Designing a minibinder against a predicted ABC-type ATPase

The target was a predicted ABC-type ATPase from Verrucomicrobiales.

Target sequence: MPAPLLIIIGGPNGAGKTTFAREYLTHEMKGLRFLNTDEIARGLSPFDVDAVAIKAGRTFIQEVKSEIKQGNSLAIESTLSGKTHAQLIARAKKAGYRTRLHFVWIPSIQLSKQRVAQRKKLGGHDVPLKDIERRFPRVMQNLTSTYLPLADEWTIWNGAITPPKVLANHDSHTILSVTEFLAE

Starting binder sequence: MTAEERERAEERFDRLYRAAVRFIVRIVRKYGLDPDDPDDRRIINRIYRAFTLLILEVVFGLDDDDYFSFFN

Co-folded model of the target and the binder:
């Protein structure tokens, strides 16, 4: 039996992670359950935004743990702004999973803010400006300190252009060289 | 685990990770590992993974009950 696969689609708010996965990873994602907290939150339709967010986060963790326990290949979307999802990846690795990270990079917090604002004008999901400011530097730091080491395969994509192009992958770069590149 | 406790644990992770990076840099120099060589790149990346998994266990533990209790 081939090892199950966990695909992680990572990147800051406004990077276009969901669109990237659906348009550029179609073959790789075929037949996989694709989990993210925003989709779960939309299914709940509550009057209390904070309670929806907490419940969606709990549901996401429970669903990912369940898929890992069953040995199912799956994909998850994450900003990578905290270390909670790293522990899900570590759990999958202990269960024999192969791990593959696609990180959608964008060059600045200003582009993140611009794209979130544009999405809001078109009726999409809003992210408060203070949350973007808090999360963006954490996403970049966590990528190199936490998530790249846990991935068996990883690719960093330039999400500022269409079509996105590969900036680095596990065959072409070390985690150290990516850390130096991202510090620029 | 409270939000404050989680934040302190993540800061402890980051301190230990920075120390691990300084150690990894010394290993790369001592053994002459070349980041441009594909085999040496794999070794360097495996060393990073080993430290990350160790630091995750030391800081957060592998017992899910305590860490994920807020989400359960």
């Amino acid at each position: 039996m081939p090892a199950p696969l966990l695909i992680i689609i990572g990147g800051p708010n406004g990077a276009g992670k969901t669109t990237f996965a659906r348009e550029y990873l179609t073959h790789e994602m075929k037949g996989l359950r694709f989990l993210n907290t925003d989709e779960i939150a939309r299914g709940l339709s509550p009057f209390d935004v904070d309670a929806v967010a907490i419940k969606a986060g709990r549901t996401f963790i429970q669903e990912v743990k369940s898929e890992i326990k069953q040995g199912n290949s799956l994909a998850i979307e994450s900003t990578l702004s905290g270390k909670t999802h790293a522990q899900l990846i570590a759990r999958a690795k202990k269960a024999g999973y192969r791990t593959r990270l696609h990180f959608v990079w964008i060059p600045s917090i200003q582009l993140s803010k611009q794209r979130v604002a544009q999405r809001k004008k078109l009726g999409g999901h809003d992210v408060p400006l203070k949350d973007i400011e808090r999360r963006f530097p954490r996403v970049m730091q966590n990528l190199t300190s936490t998530y790249l080491p846990l991935a068996d395969e990883w690719t960093i994509w330039n999400g500022a252009i269409t079509p996105p192009k590969v900036l680095a992958n596990h065959d072409s770069h070390t985690i150290l060289s990516v850390t130096e590149f991202l510090a620029e | 685990m409270t939000a404050e406790e989680r934040e302190r644990a993540e800061e402890r992770f980051d301190r230990l990770y920075r120390a691990a990076v300084r150690f990894i840099v010394r290993i790369v120099r001592k053994y002459g590992l070349d980041p441009d060589d594909p085999d040496d790149r794999r070794i360097i990346n495996r060393i990073y993974r080993a430290f990350t998994l160790l630091i995750l266990e030391v800081v957060f533990g592998l017992d899910d009950d305590d860490y994920f209790s807020f989400f359960n």

All structures and outcomes here were computed, not measured, and real binding may differ.

The first variant combined F13Q, N45S and F70Y, and was predicted to be severely damaging. In the starting design, the first incumbent, binder Phe13 had rested against target Lys83 and Thr146, Asn45 had hydrogen-bonded to the backbone of target Ile175, and Phe70 had only grazed target Arg58. The variant could not be placed reliably on the target, so the responsible mutation remained unclear.

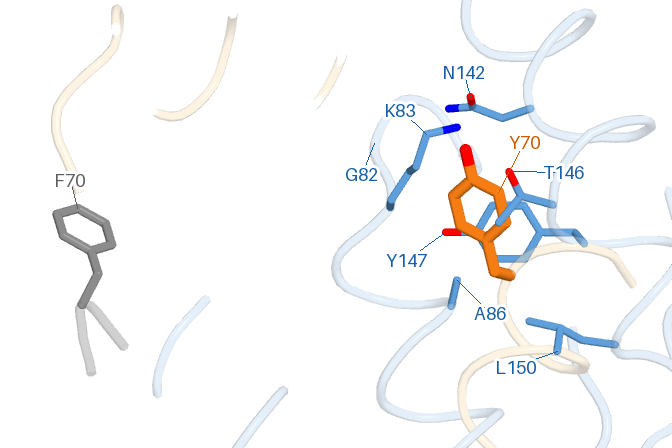
F70Y laid onto the earlier pose near target Lys83, Thr146 and Leu150, with the old side chain gray, the new one orange and target residues blue. Each close-up shows one of several predicted models, with close polar atoms joined by dashes; the text follows the consensus of the predictions, so the two can differ.

E7Q and Y17V, both in the first helix, left computed binding about level, and the incumbent stayed. Binder Gln7 lost the salt bridge to target Arg138. Val17 still touched target Ser145 but lacked the hydroxyl that had bonded to the target's Thr144 backbone, which binder Tyr48 now engaged. Neither lost interaction appeared essential.

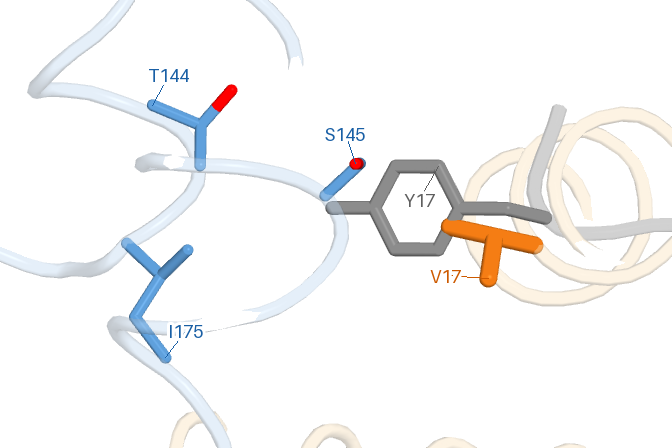
Y17V beside target Thr144, Ser145 and Ile175.

With E10R, F13S and F71H, computed binding went down sharply. Binder Glu10 and Phe13 had both lain against target Lys83, and Phe71 against target Arg58, Ile61 and Thr84. No dependable pose emerged. Placing a positive charge near Lys83 while removing a neighboring aromatic ring was a plausible cause, though Phe71 could also have mattered.

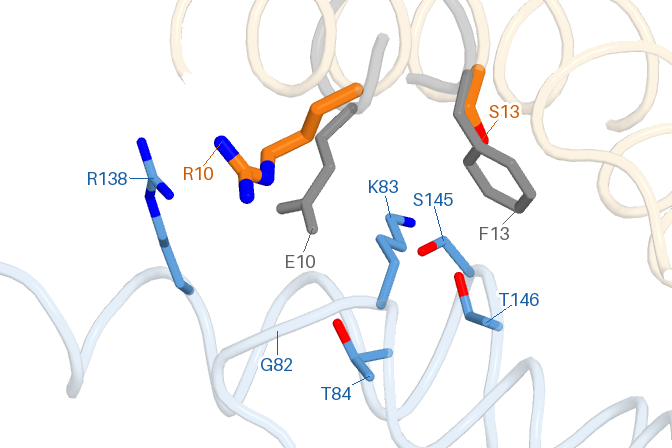
E10R and F13S near target Lys83, Thr84 and Thr146.

N45D and L56W, in the second helix, were predicted to be advantageous and gave a new incumbent. Binder Asp45 kept the backbone hydrogen bond to target Ile175 and touched Thr174. Where Leu56 had met target Leu150, the larger Trp56 spread across Lys83, Ala86 and Thr146, perhaps covering that surface better. The pose also shifted: binder Tyr48 gained hydrogen bonds to target Thr144 and Thr179, while the Glu7 salt bridge disappeared. Neither mutation could be credited alone.

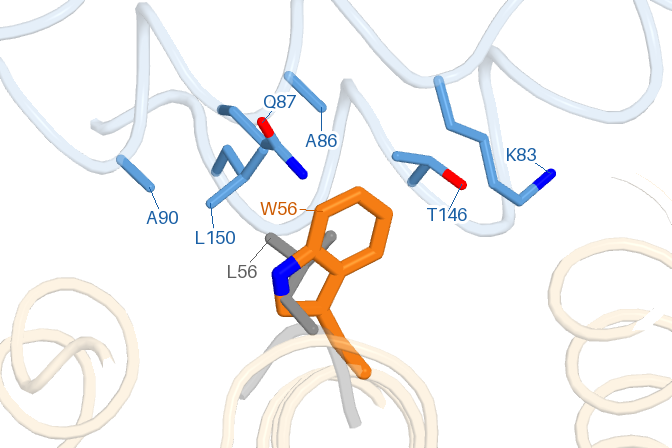
L56W among target Lys83, Ala86, Thr146 and Leu150.

Computed binding went up with Y17Q, E57V and F68I, and this variant became the incumbent. Binder Gln17 stayed against target Ser145 but gave up the tyrosine's hydrogen bonds to Thr144 and Thr179. Positions 57 and 68 had no lasting target contact before or after. The gain may have been indirect, since binder Glu7 regained its salt bridge, Glu10 bonded again to the target's Lys83 backbone, and Asp14 bonded to target Ser145.

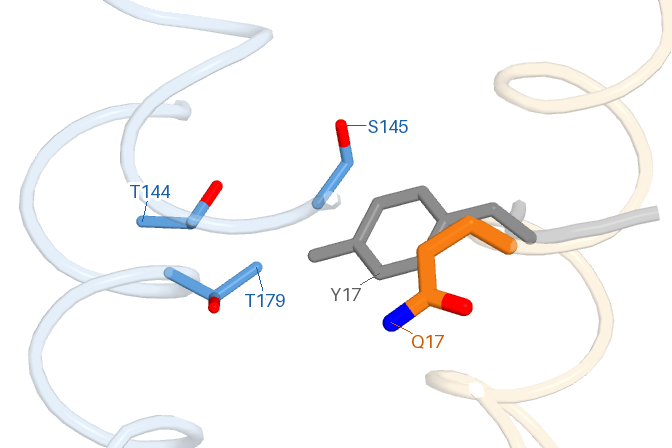
Y17Q near target Thr144, Ser145 and Thr179.

The pair E10A and R18Y was predicted to be damaging. Binder Ala10 still touched target Lys83, but without the glutamate's backbone hydrogen bond or negative charge. Arg18 had merely brushed target Gln141, and Tyr18 made no persistent contact. Losing an acid near the lysine was a possible explanation.

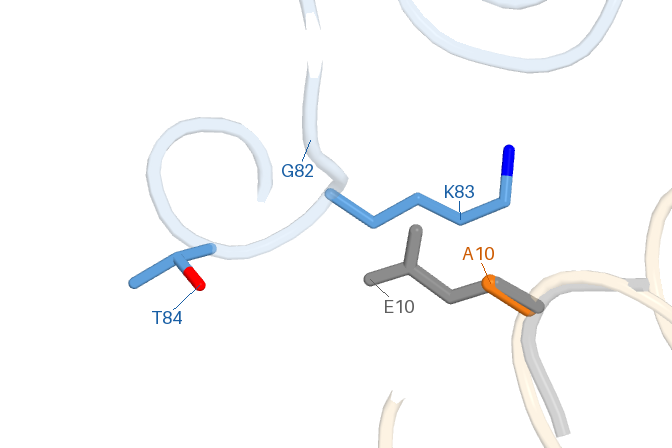
E10A beside target Gly82, Lys83 and Thr84.

V28A, D45Q and S69A sent computed binding far down. Binder Gln45 bonded to the backbone of target Leu148 instead of Ile175, and Tyr48 lost its bond to target Thr179. Ala28 lost a marginal contact with target Leu176, and position 69 moved from target Lys94 to Ala90. The longer, neutral glutamine may have fitted poorly where aspartate had sat.

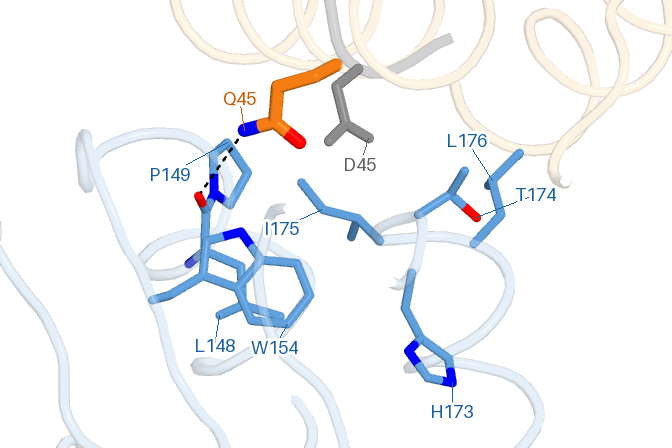
D45Q near target Leu148, Thr174 and Ile175.

Computed binding also fell with D45N and D66S. Restored binder Asn45 bonded to the backbones of target His173 and Ile175, while Ser66 lost the aspartate's contacts with target Ala90 and Arg91. Each mutation removed a negative charge, so either could have been responsible, and the added hydrogen bond evidently did not compensate.

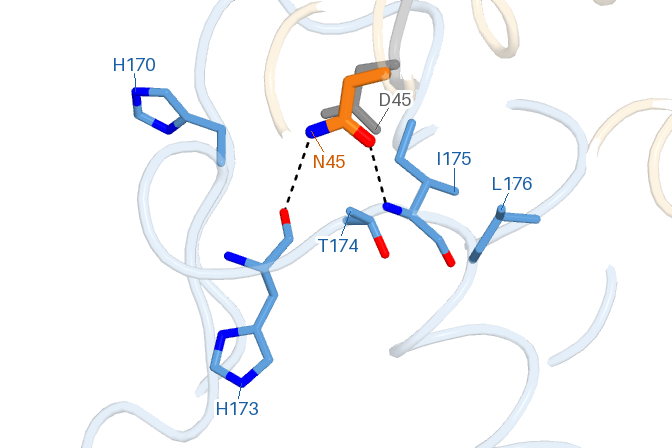
D45N beside target His173, Thr174 and Ile175.

E7V with R41M was predicted to be strongly damaging. Binder Val7 lost the salt bridge to target Arg138. Met41 still lay along the target's Ser172–Thr174 loop but could not reproduce arginine's hydrogen bond to the Asp171 backbone. Since the salt bridge had been lost earlier without apparent harm, R41M was the likelier cause.

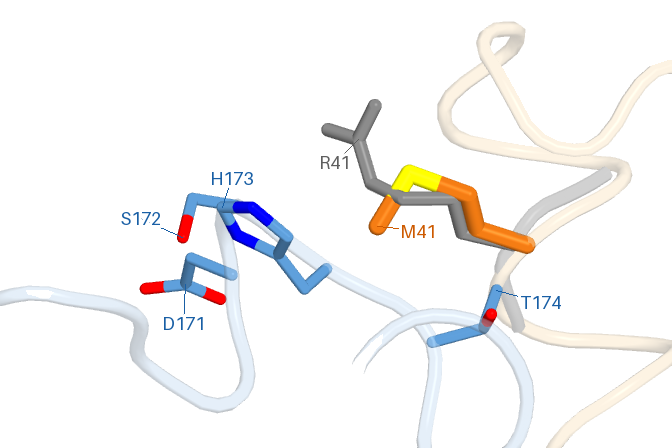
R41M along target Asp171, Ser172, His173 and Thr174.

Under E10D, D14N and V25L, computed binding went down. The shorter binder Asp10 lost the backbone bond to target Lys83. Asn14 retained contact with target Gln141 and Ser145, but its link to Lys83 changed from a salt bridge to a neutral hydrogen bond. Leu25 touched target Leu176 as valine had, leaving the changes around Lys83 as the more obvious suspects.

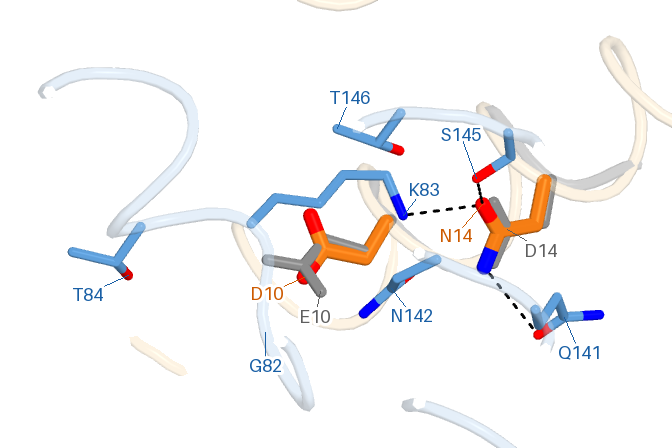
D14N and E10D around target Lys83, Gln141 and Ser145.

R49Q and F70M were predicted to be damaging together. Binder Arg49 had hydrogen-bonded to the backbones of target Pro149 and Ala151, whereas Gln49 only leaned on Pro149. Met70 touched target Ala90, giving up Phe70's contact with Leu150 and its backbone bond to Lys93. Arginine's long reach and the ring's broad nonpolar face may both have suited this patch.

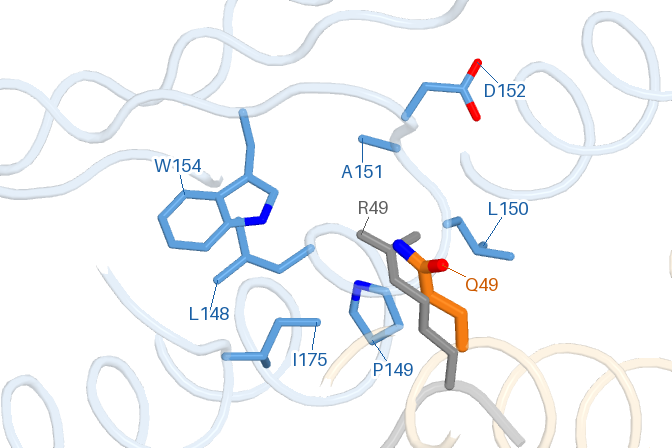
R49Q near target Pro149, Ala151 and Ile175.

F13Y, I44V and F70N were predicted to be tolerated, and the incumbent was retained. Binder Tyr13 preserved the ring's contacts with target Lys83 and Ser145 and added a bond to the Ser145 backbone. Val44 still touched target Thr174 and Leu176. Asn70 lost steady contact with the target, which suggested that R49Q had mattered more in the previous variant, unless Tyr13 was compensating here.

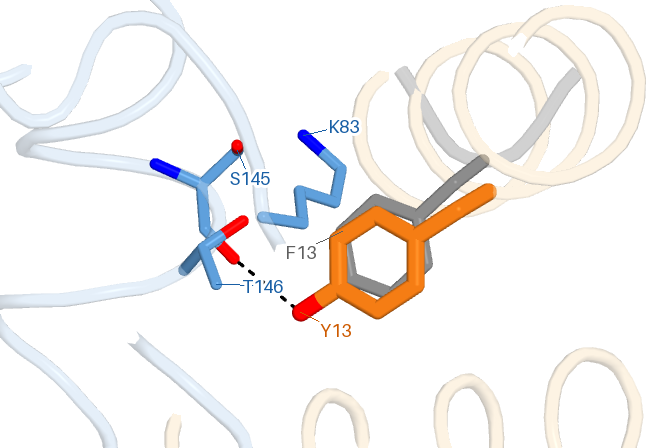
F13Y beside target Lys83, Ser145 and Thr146.

D39G and S69I raised computed binding and were carried into a new incumbent. Binder position 39 had no stable target contact in either form. In the third helix, Ser69 had touched only target Lys94, whereas Ile69 also reached Ala90 and Leu150, and its backbone bonded to Lys93. Binder Trp56 moved from target Lys83 toward Gln87 and Ala90, and Asp63 formed a salt bridge with target Lys94. Fuller nonpolar packing was a reasonable explanation, although D39G may have contributed.

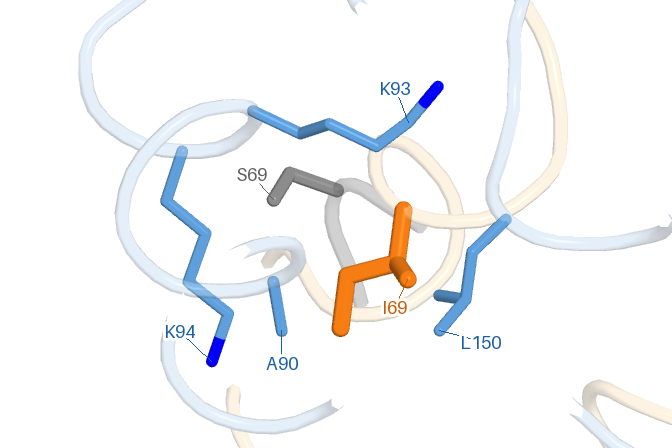
S69I among target Ala90, Lys93, Lys94 and Leu150.

E10D and I44N produced little change in computed binding, so the incumbent stood. Binder Asp10 again lost the backbone bond to target Lys83 but kept its charge, and Asn44 maintained contact with target Thr174 and Leu176. This suggested that the bond was dispensable, and pointed to D14N or V25L as the source of the earlier decline.

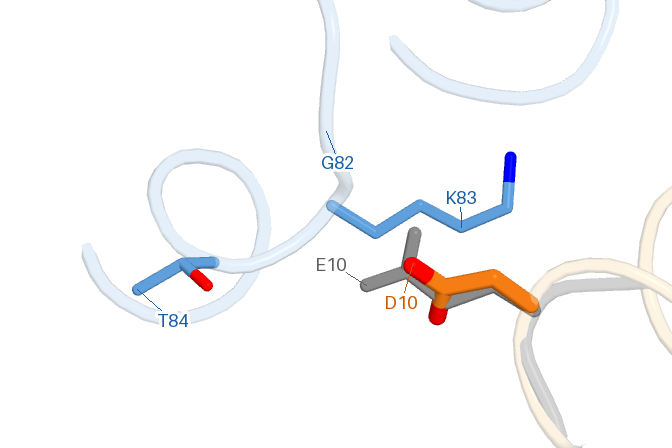
E10D beside target Gly82, Lys83 and Thr84.

D14F and D64E were predicted to be damaging. Binder Phe14 still touched target Gln141 but lost the Lys83 salt bridge and the Ser145 hydrogen bond, while Trp56 left target Gln87 and Ala90. Position 64, in a binder loop, made no sustained contact with either side chain. As with D14N, removing the acid opposite Lys83 was the likely cost.

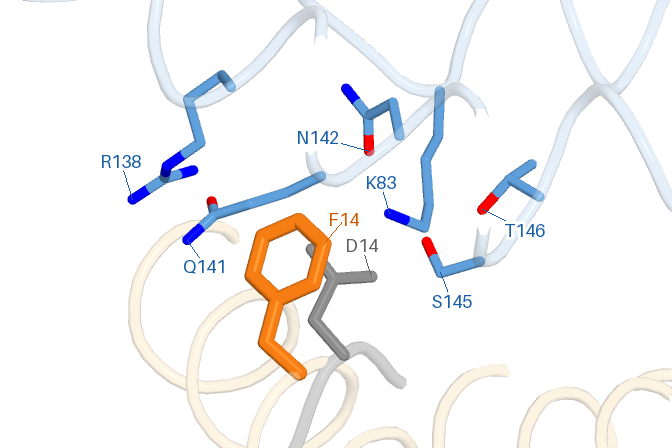
D14F near target Lys83, Gln141 and Ser145.

The best design was the last incumbent, carrying Y17Q, D39G, N45D, L56W, E57V, F68I and S69I. Its computed binding was far above that of the start, and its interface was predicted with confidence.

Final binder sequence: MTAEERERAEERFDRLQRAAVRFIVRIVRKYGLDPDDPGDRRIIDRIYRAFTLLIWVVVFGLDDDDYIIFFN

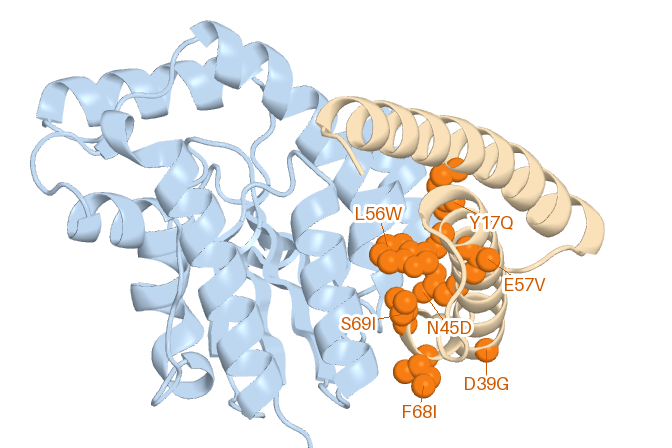
The final complex, with the target pale blue, the binder pale orange and side chains that differ from the start as orange spheres.

Although mutations were always tested in groups, the predictions favored a consistent pattern. Around target Lys83 and Ser145, they favored aspartate at binder position 14, either acid at 10 and an aromatic ring at 13. Along the target's Asp171–Ile175 and Pro149–Ala151 stretches, they favored side chains that hydrogen-bond to backbone: binder Arg41, Asp45 and Arg49, with Tyr48 reaching target Thr144 and Thr179. Over target Ala90 and Leu150, they favored bulky nonpolar residues, binder Trp56 and Ile69, with acids at 63, 65 and 66 facing target Lys94 in the final model.

Binder positions 7, 17, 44 and 70 appeared more forgiving. The predictions argued against removing the charge at 10, 14 or 45, putting a small or polar nonaromatic residue at 13, and replacing the arginines at 41 and 49.